Side-chain swaps in an antibody Fv against toxin HicA

The target was the bacterial toxin HicA: MKRYKVKEVIKMLEADGWELIATKGDHRQFKHPNKKGKVTVRGQKNEVLNQFLLNSIWKQAGWK

The starting Fv, with each chain numbered sequentially, was: VH: EVQLVESGGGLVQPGGSLRLSCAASGFDDDPSAMHWVRQAPGKGLEWVASILPPVSYTSYADSVKGRFTISADTSKNTAYLQMNSLRAEDTAVYYCARQHYGGAGARRSLGYWGQGTLVTVSS VL: DIQMTQSPSSLSASVGDRVTITCRASQSISSYLAWYQQKPGKAPKLLIYSASYLHSGVPSRFSGSRSGTDFTLTISSLQPEDFATYYCQQYYDDLFTFGQGTKVEIK

Here is the predicted structure of the unmutated complex.
Amino acid sequence: MKRYKVKEVIKMLEADGWELIATKGDHRQFKHPNKKGKVTVRGQKNEVLNQFLLNSIWKQAGWK
Amino acid sequence: EVQLVESGGGLVQPGGSLRLSCAASGFDDDPSAMHWVRQAPGKGLEWVASILPPVSYTSYADSVKGRFTISADTSKNTAYLQMNSLRAEDTAVYYCARQHYGGAGARRSLGYWGQGTLVTVSS
Amino acid sequence: DIQMTQSPSSLSASVGDRVTITCRASQSISSYLAWYQQKPGKAPKLLIYSASYLHSGVPSRFSGSRSGTDFTLTISSLQPEDFATYYCQQYYDDLFTFGQGTKVEIK
Repeated sequence: MKRYKVKEVIKMLEADGWELIATKGDHRQFKHPNKKGKVTVRGQKNEVLNQFLLNSIWKQAGWK
Repeated sequence: EVQLVESGGGLVQPGGSLRLSCAASGFDDDPSAMHWVRQAPGKGLEWVASILPPVSYTSYADSVKGRFTISADTSKNTAYLQMNSLRAEDTAVYYCARQHYGGAGARRSLGYWGQGTLVTVSS
Repeated sequence: DIQMTQSPSSLSASVGDRVTITCRASQSISSYLAWYQQKPGKAPKLLIYSASYLHSGVPSRFSGSRSGTDFTLTISSLQPEDFATYYCQQYYDDLFTFGQGTKVEIK
């Protein structure tokens, strides 16, 4: 199963049209202009995300 | 040094199939959405499909939905367009394009384009 | 579906003229609009994204603006190399619709 760094996940979100709207510490919140909800990504940019965090992000982004 | 090169175009009969390839080189390892855009002879640009590898999130124009499939092989930095049940109106130059990533904010405009490959659907 | 209606379909102008091309969206697309230039036999080239942001390397005579659902590409002083067809494209939704194009001919 491929692992992703925080910075890679951010770039996937941006490629799908999610835009950063808030940063508090290492927590980043994203919104999409025509999708409901928010996506929250926590961690430093080079930190590798565990599978539970990736699955949560995938669900929030609508990627499953 | 960045480059997108399409291949796989040609002449095909109606109802036939073709597979187009778009090889990317010189780009960073960053995830980026890839697009196919076509242009019929003497006509304007028409968006066809997009994919966000590696999550394989895809979208299609209604005109090709159910007949065309976009896919990607991230290990080869290559996107594909499988075109089935081809019709005369699918005749076009097919461009691949890659989204432009800027600094702050999200951008989904098409900053990089290949040279195009011609698909002719004719008896 | 979002339709992009571009006008005029063609125009003819002299070097030095101010040229204006418009694109109307059938619904709000915020500022998620790009402009492209295409010269004969070549792939399109990005000029403007986010309605008004000039892409790197594009001459400053090109500018973009938005008023509601109306978008404008302006060439302040037309040059011989600006002979081309221009397209708008919305990227608000996942369908990425183009306008039908505007051909600019230099007299």

All structures and binding outcomes here were computed, and none was measured in an experiment.

1. Heavy-chain A33F ranked better and became the reference. In CDR-H1, alanine had only grazed target Ala15, whereas phenylalanine rested against both Ala15 and Asp16. The larger side chain probably helped by filling space beside this target helix.

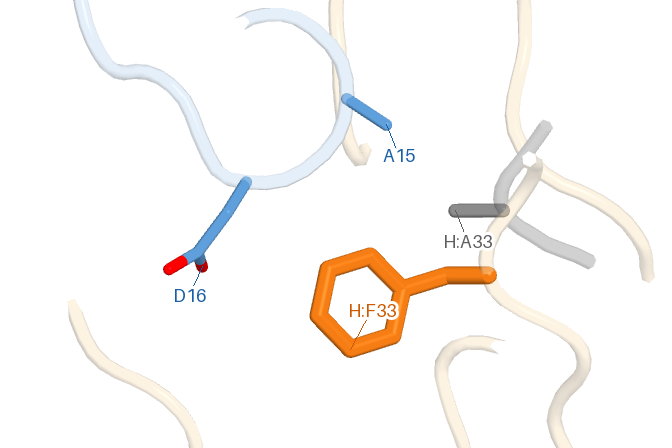
Heavy-chain A33F beside target Ala15 and Asp16, with the old side chain gray, the new one orange and target residues blue. Throughout, dashed lines are the polar contacts of just the one model drawn; the description keeps to bonds found in a majority of the models.

2. Heavy-chain F33M with light-chain S30R was favored by the calculation, and both were carried forward. Methionine only brushed target Ala15 and Asp16, while the CDR-L1 arginine just reached target Pro33, where serine had made no steady contact. These marginal contacts did not explain the gain, and neither swap could be credited alone.

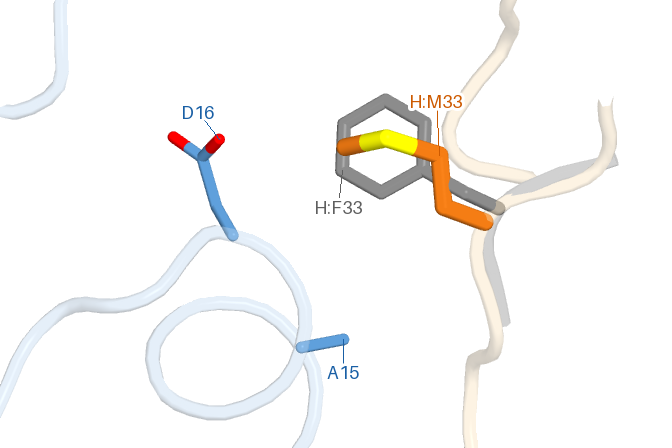
Heavy-chain F33M near target Ala15 and Asp16.

3. Heavy-chain D30Y and P31E, in CDR-H1, together ranked worse than the reference. Tyrosine gave up the aspartate's salt bridge to target Lys11 and found no new partner. Glutamate retained proline's contacts with target Lys11 and Met12 but brought its negative charge close to Glu8. Either electrostatic change could have been costly.

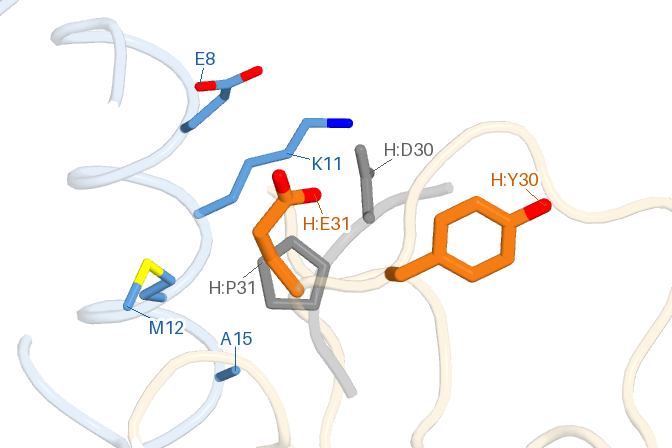
Heavy-chain D30Y and P31E with target Glu8, Lys11 and Met12.

4. Heavy-chain Y57W plus Y101W left the ranking about level, so the reference stayed. In CDR-H2, Trp57 still lay against target Trp63 but lacked tyrosine's hydrogen bond to Lys35. In CDR-H3, Trp101 replaced a glancing contact with target Lys11 by packing against Glu14 and Ala15. The gains and losses may have cancelled.

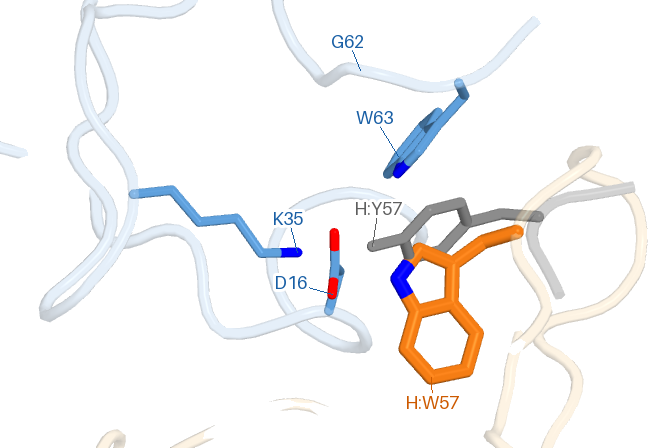
Heavy-chain Y57W with target Asp16, Lys35 and Trp63.

5. The calculation disfavored light-chain Y32K. This CDR-L1 tyrosine had leaned on target Pro33, and lysine exchanged that contact for a salt bridge to target Glu19. Aromatic rings pack well against proline, and that was apparently worth more than an ion pair competing with water.

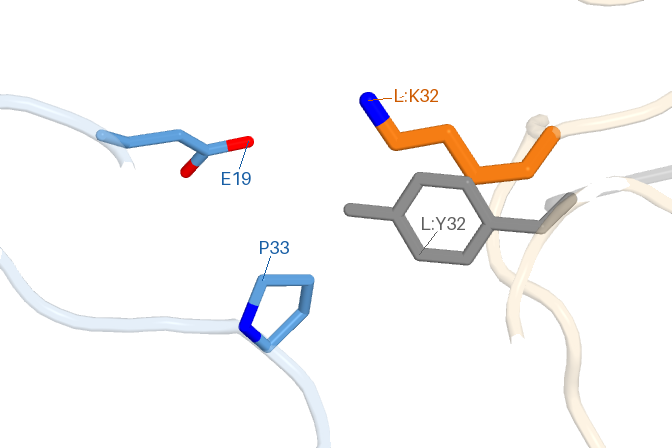
Light-chain Y32K near target Glu19 and Pro33.

6. Heavy-chain D30G with L52F ranked far worse. Glycine removed the salt bridge to target Lys11. In CDR-H2, phenylalanine kept leucine's contact with target Trp63 but met Met12 and Ala15 instead of Asp16, and heavy-chain Tyr57 lost its hydrogen bond to target Lys35. The added packing seemingly could not offset the missing polar contacts.

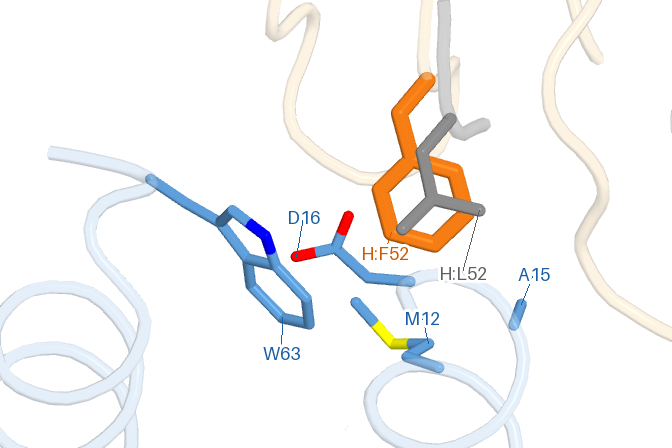
Heavy-chain L52F among target Met12, Ala15, Asp16 and Trp63.

7. Combining heavy-chain P31L and L52I was predicted to diminish binding. Ile52 kept the same partners, and Leu31 added contact with target Glu8. However, the salt bridge to target Lys11 passed from heavy-chain Asp30 to Asp29, suggesting that the loop shifted unfavorably without its rigid proline.

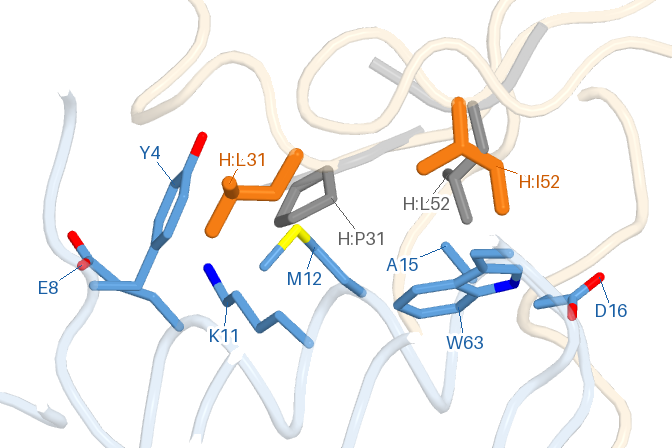
Heavy-chain P31L and L52I with target Glu8, Lys11, Met12, Asp16 and Trp63.

8. Heavy-chain R108Q was strongly disfavored by the calculation. The CDR-H3 arginine had formed a salt bridge with target Asp16, while the shorter, neutral glutamine made no lasting contact. Light-chain Asp94 also lost its salt bridge to target Lys35. As a lone swap, this pointed to the value of a positive charge reaching target Asp16.

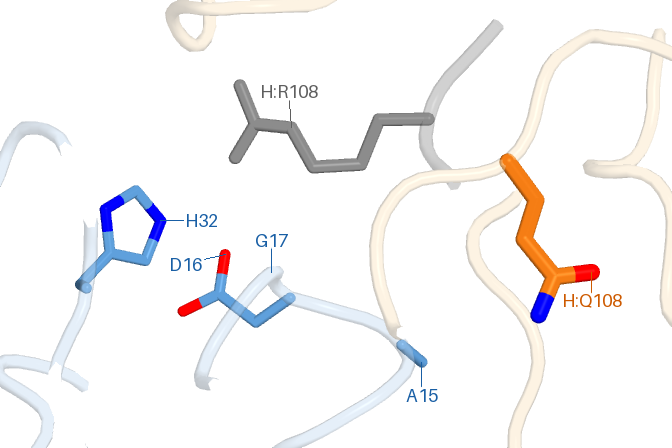
Heavy-chain R108Q near target Ala15, Asp16 and Gly17.

9. Heavy-chain V55K with light-chain Y92F ranked far worse. The CDR-H2 valine had nestled against target Met12, Trp58 and Trp63, and lysine abandoned that hydrophobic patch. In CDR-L3, phenylalanine preserved both the packing and the backbone hydrogen bond with target Asn34. The charged lysine was therefore the likelier cause, though it was not tested alone.

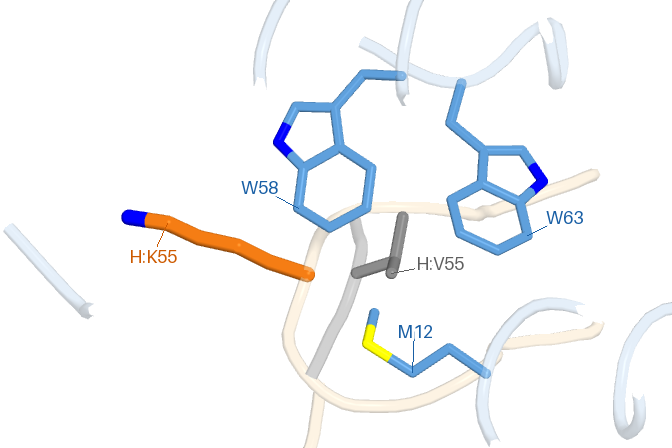
Heavy-chain V55K with target Met12, Trp58 and Trp63.

10. For heavy-chain Q99N plus light-chain D94K, the prediction was diminished binding. In CDR-H3, the shorter asparagine still hydrogen-bonded to the backbone of target Ala15 but no longer packed against it. In CDR-L3, lysine removed a like-charge approach to target Asp16, but also the salt bridge to target Lys35. Either loss might have outweighed that relief.

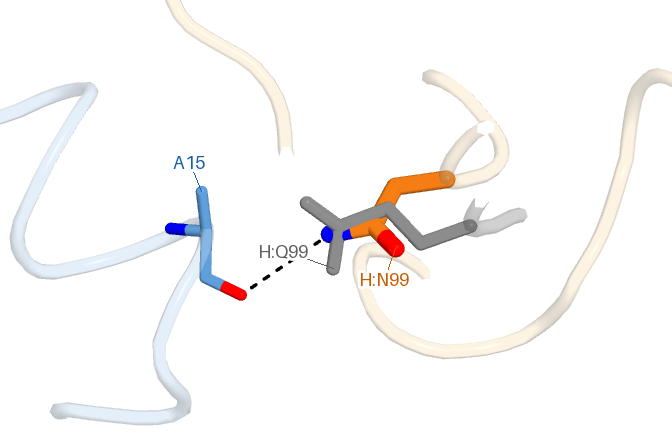
Heavy-chain Q99N beside target Ala15.

11. Heavy-chain V55P with S56G was predicted to boost binding, and this pair joined the reference. Proline held valine's contacts with target Met12, Trp58 and Trp63, while position 56 had no steady partner before or after. Elsewhere, light-chain Tyr32 gained a hydrogen bond to target Glu19. Proline followed by glycine often suits a tight turn, so the benefit may have come from the shape of CDR-H2.

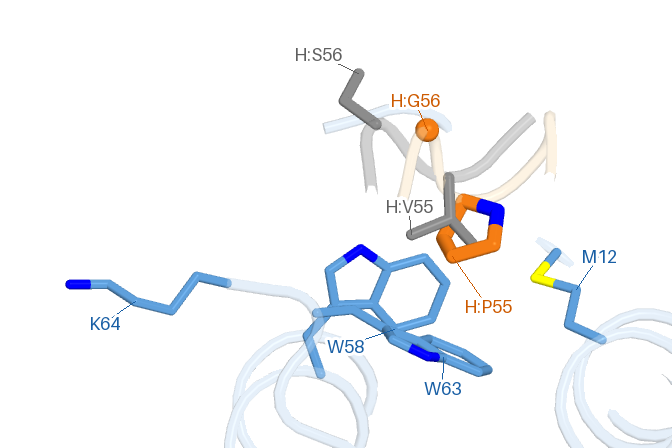
Heavy-chain V55P and S56G with target Met12, Trp58 and Trp63.

12. Heavy-chain P55I and Q99Y together ranked far worse than the new reference. Isoleucine touched the same hydrophobic residues as proline. Tyrosine, however, lost both glutamine's packing against target Ala15 and its hydrogen bond to that residue's backbone, making Q99Y the more plausible culprit.

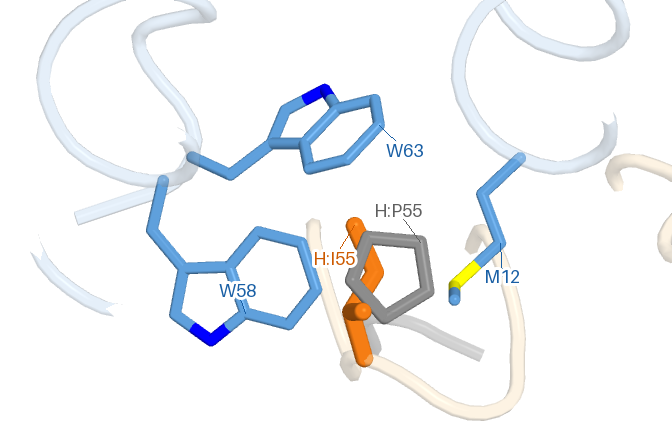
Heavy-chain P55I with target Met12, Trp58 and Trp63.

13. Heavy-chain Y57F was disfavored by the calculation. Both rings sat against target Asp16 and Trp63, so the contacts offered no direct explanation. The hydroxyl may have had a polar role, since tyrosine had hydrogen-bonded to target Lys35 in earlier models.

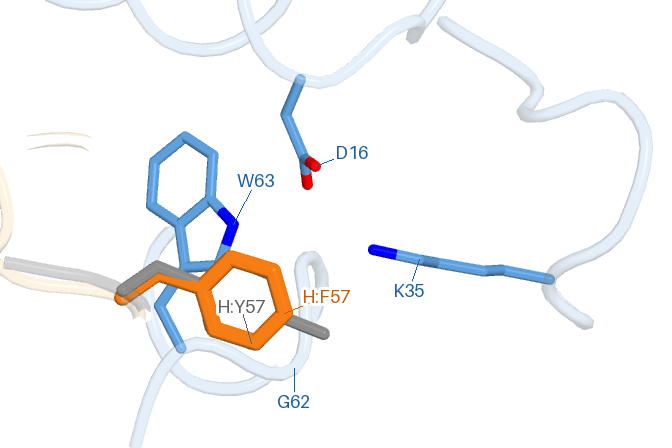
Heavy-chain Y57F near target Asp16, Lys35 and Trp63.

14. Heavy-chain P55W was predicted to diminish binding sharply. Tryptophan still reached target Met12, Trp58 and Trp63, but heavy-chain Tyr57 came away from target Asp16, and light-chain Tyr92 from target Pro33. The bulky ring, or the loss of proline's backbone constraint, probably disturbed the wider fit.

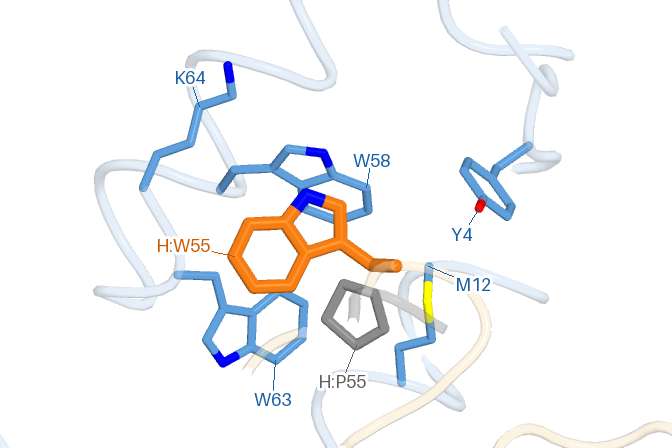
Heavy-chain P55W among target Tyr4, Met12, Trp58 and Trp63.

15. Heavy-chain Q99R with R108N ranked far worse. The original residues had supplied the hydrogen bond to target Ala15 and the salt bridge to target Asp16. The variant could not be placed reliably on HicA, so its new contacts could not be interpreted.

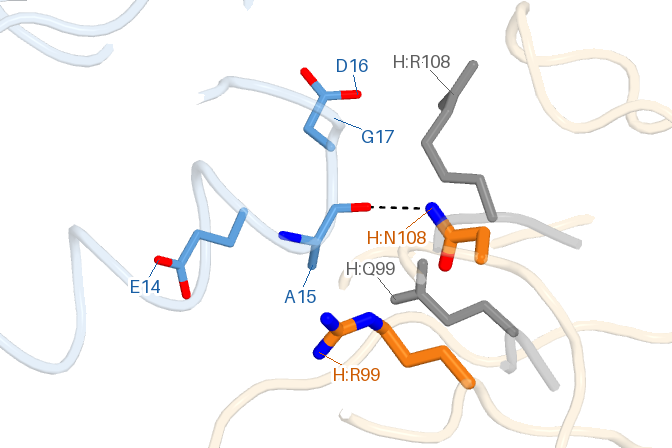
Heavy-chain Q99R and R108N with target Glu14, Ala15, Asp16 and Gly17.

The best design came from step 11 and ranked far better than the start, carrying heavy-chain A33M, V55P and S56G plus light-chain S30R: VH: EVQLVESGGGLVQPGGSLRLSCAASGFDDDPSMMHWVRQAPGKGLEWVASILPPPGYTSYADSVKGRFTISADTSKNTAYLQMNSLRAEDTAVYYCARQHYGGAGARRSLGYWGQGTLVTVSS VL: DIQMTQSPSSLSASVGDRVTITCRASQSIRSYLAWYQQKPGKAPKLLIYSASYLHSGVPSRFSGSRSGTDFTLTISSLQPEDFATYYCQQYYDDLFTFGQGTKVEIK

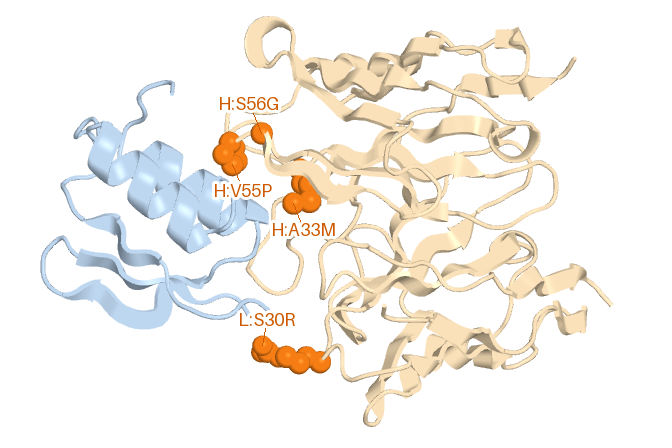
The final complex, with HicA pale blue, the Fv pale orange and side chains differing from the start as orange spheres.

Overall, the predictions favored compact hydrophobic packing alongside specific polar contacts. On the heavy chain, that meant a small nonpolar residue at 55 against target Met12, Trp58 and Trp63, best as proline followed by glycine. Single swaps supported heavy-chain Arg108 at target Asp16, heavy-chain Tyr57 at target Trp63, and light-chain Tyr32 at target Pro33, along with something larger than alanine at heavy-chain 33.

Paired swaps suggested, less firmly, keeping heavy-chain Asp30 and Pro31 by target Lys11, heavy-chain Gln99 at target Ala15, and light-chain Asp94 opposite target Lys35. The calculation tended to disfavor charge or great bulk on the hydrophobic patch, an acid beside target Glu8, and swaps that gave up an established salt bridge.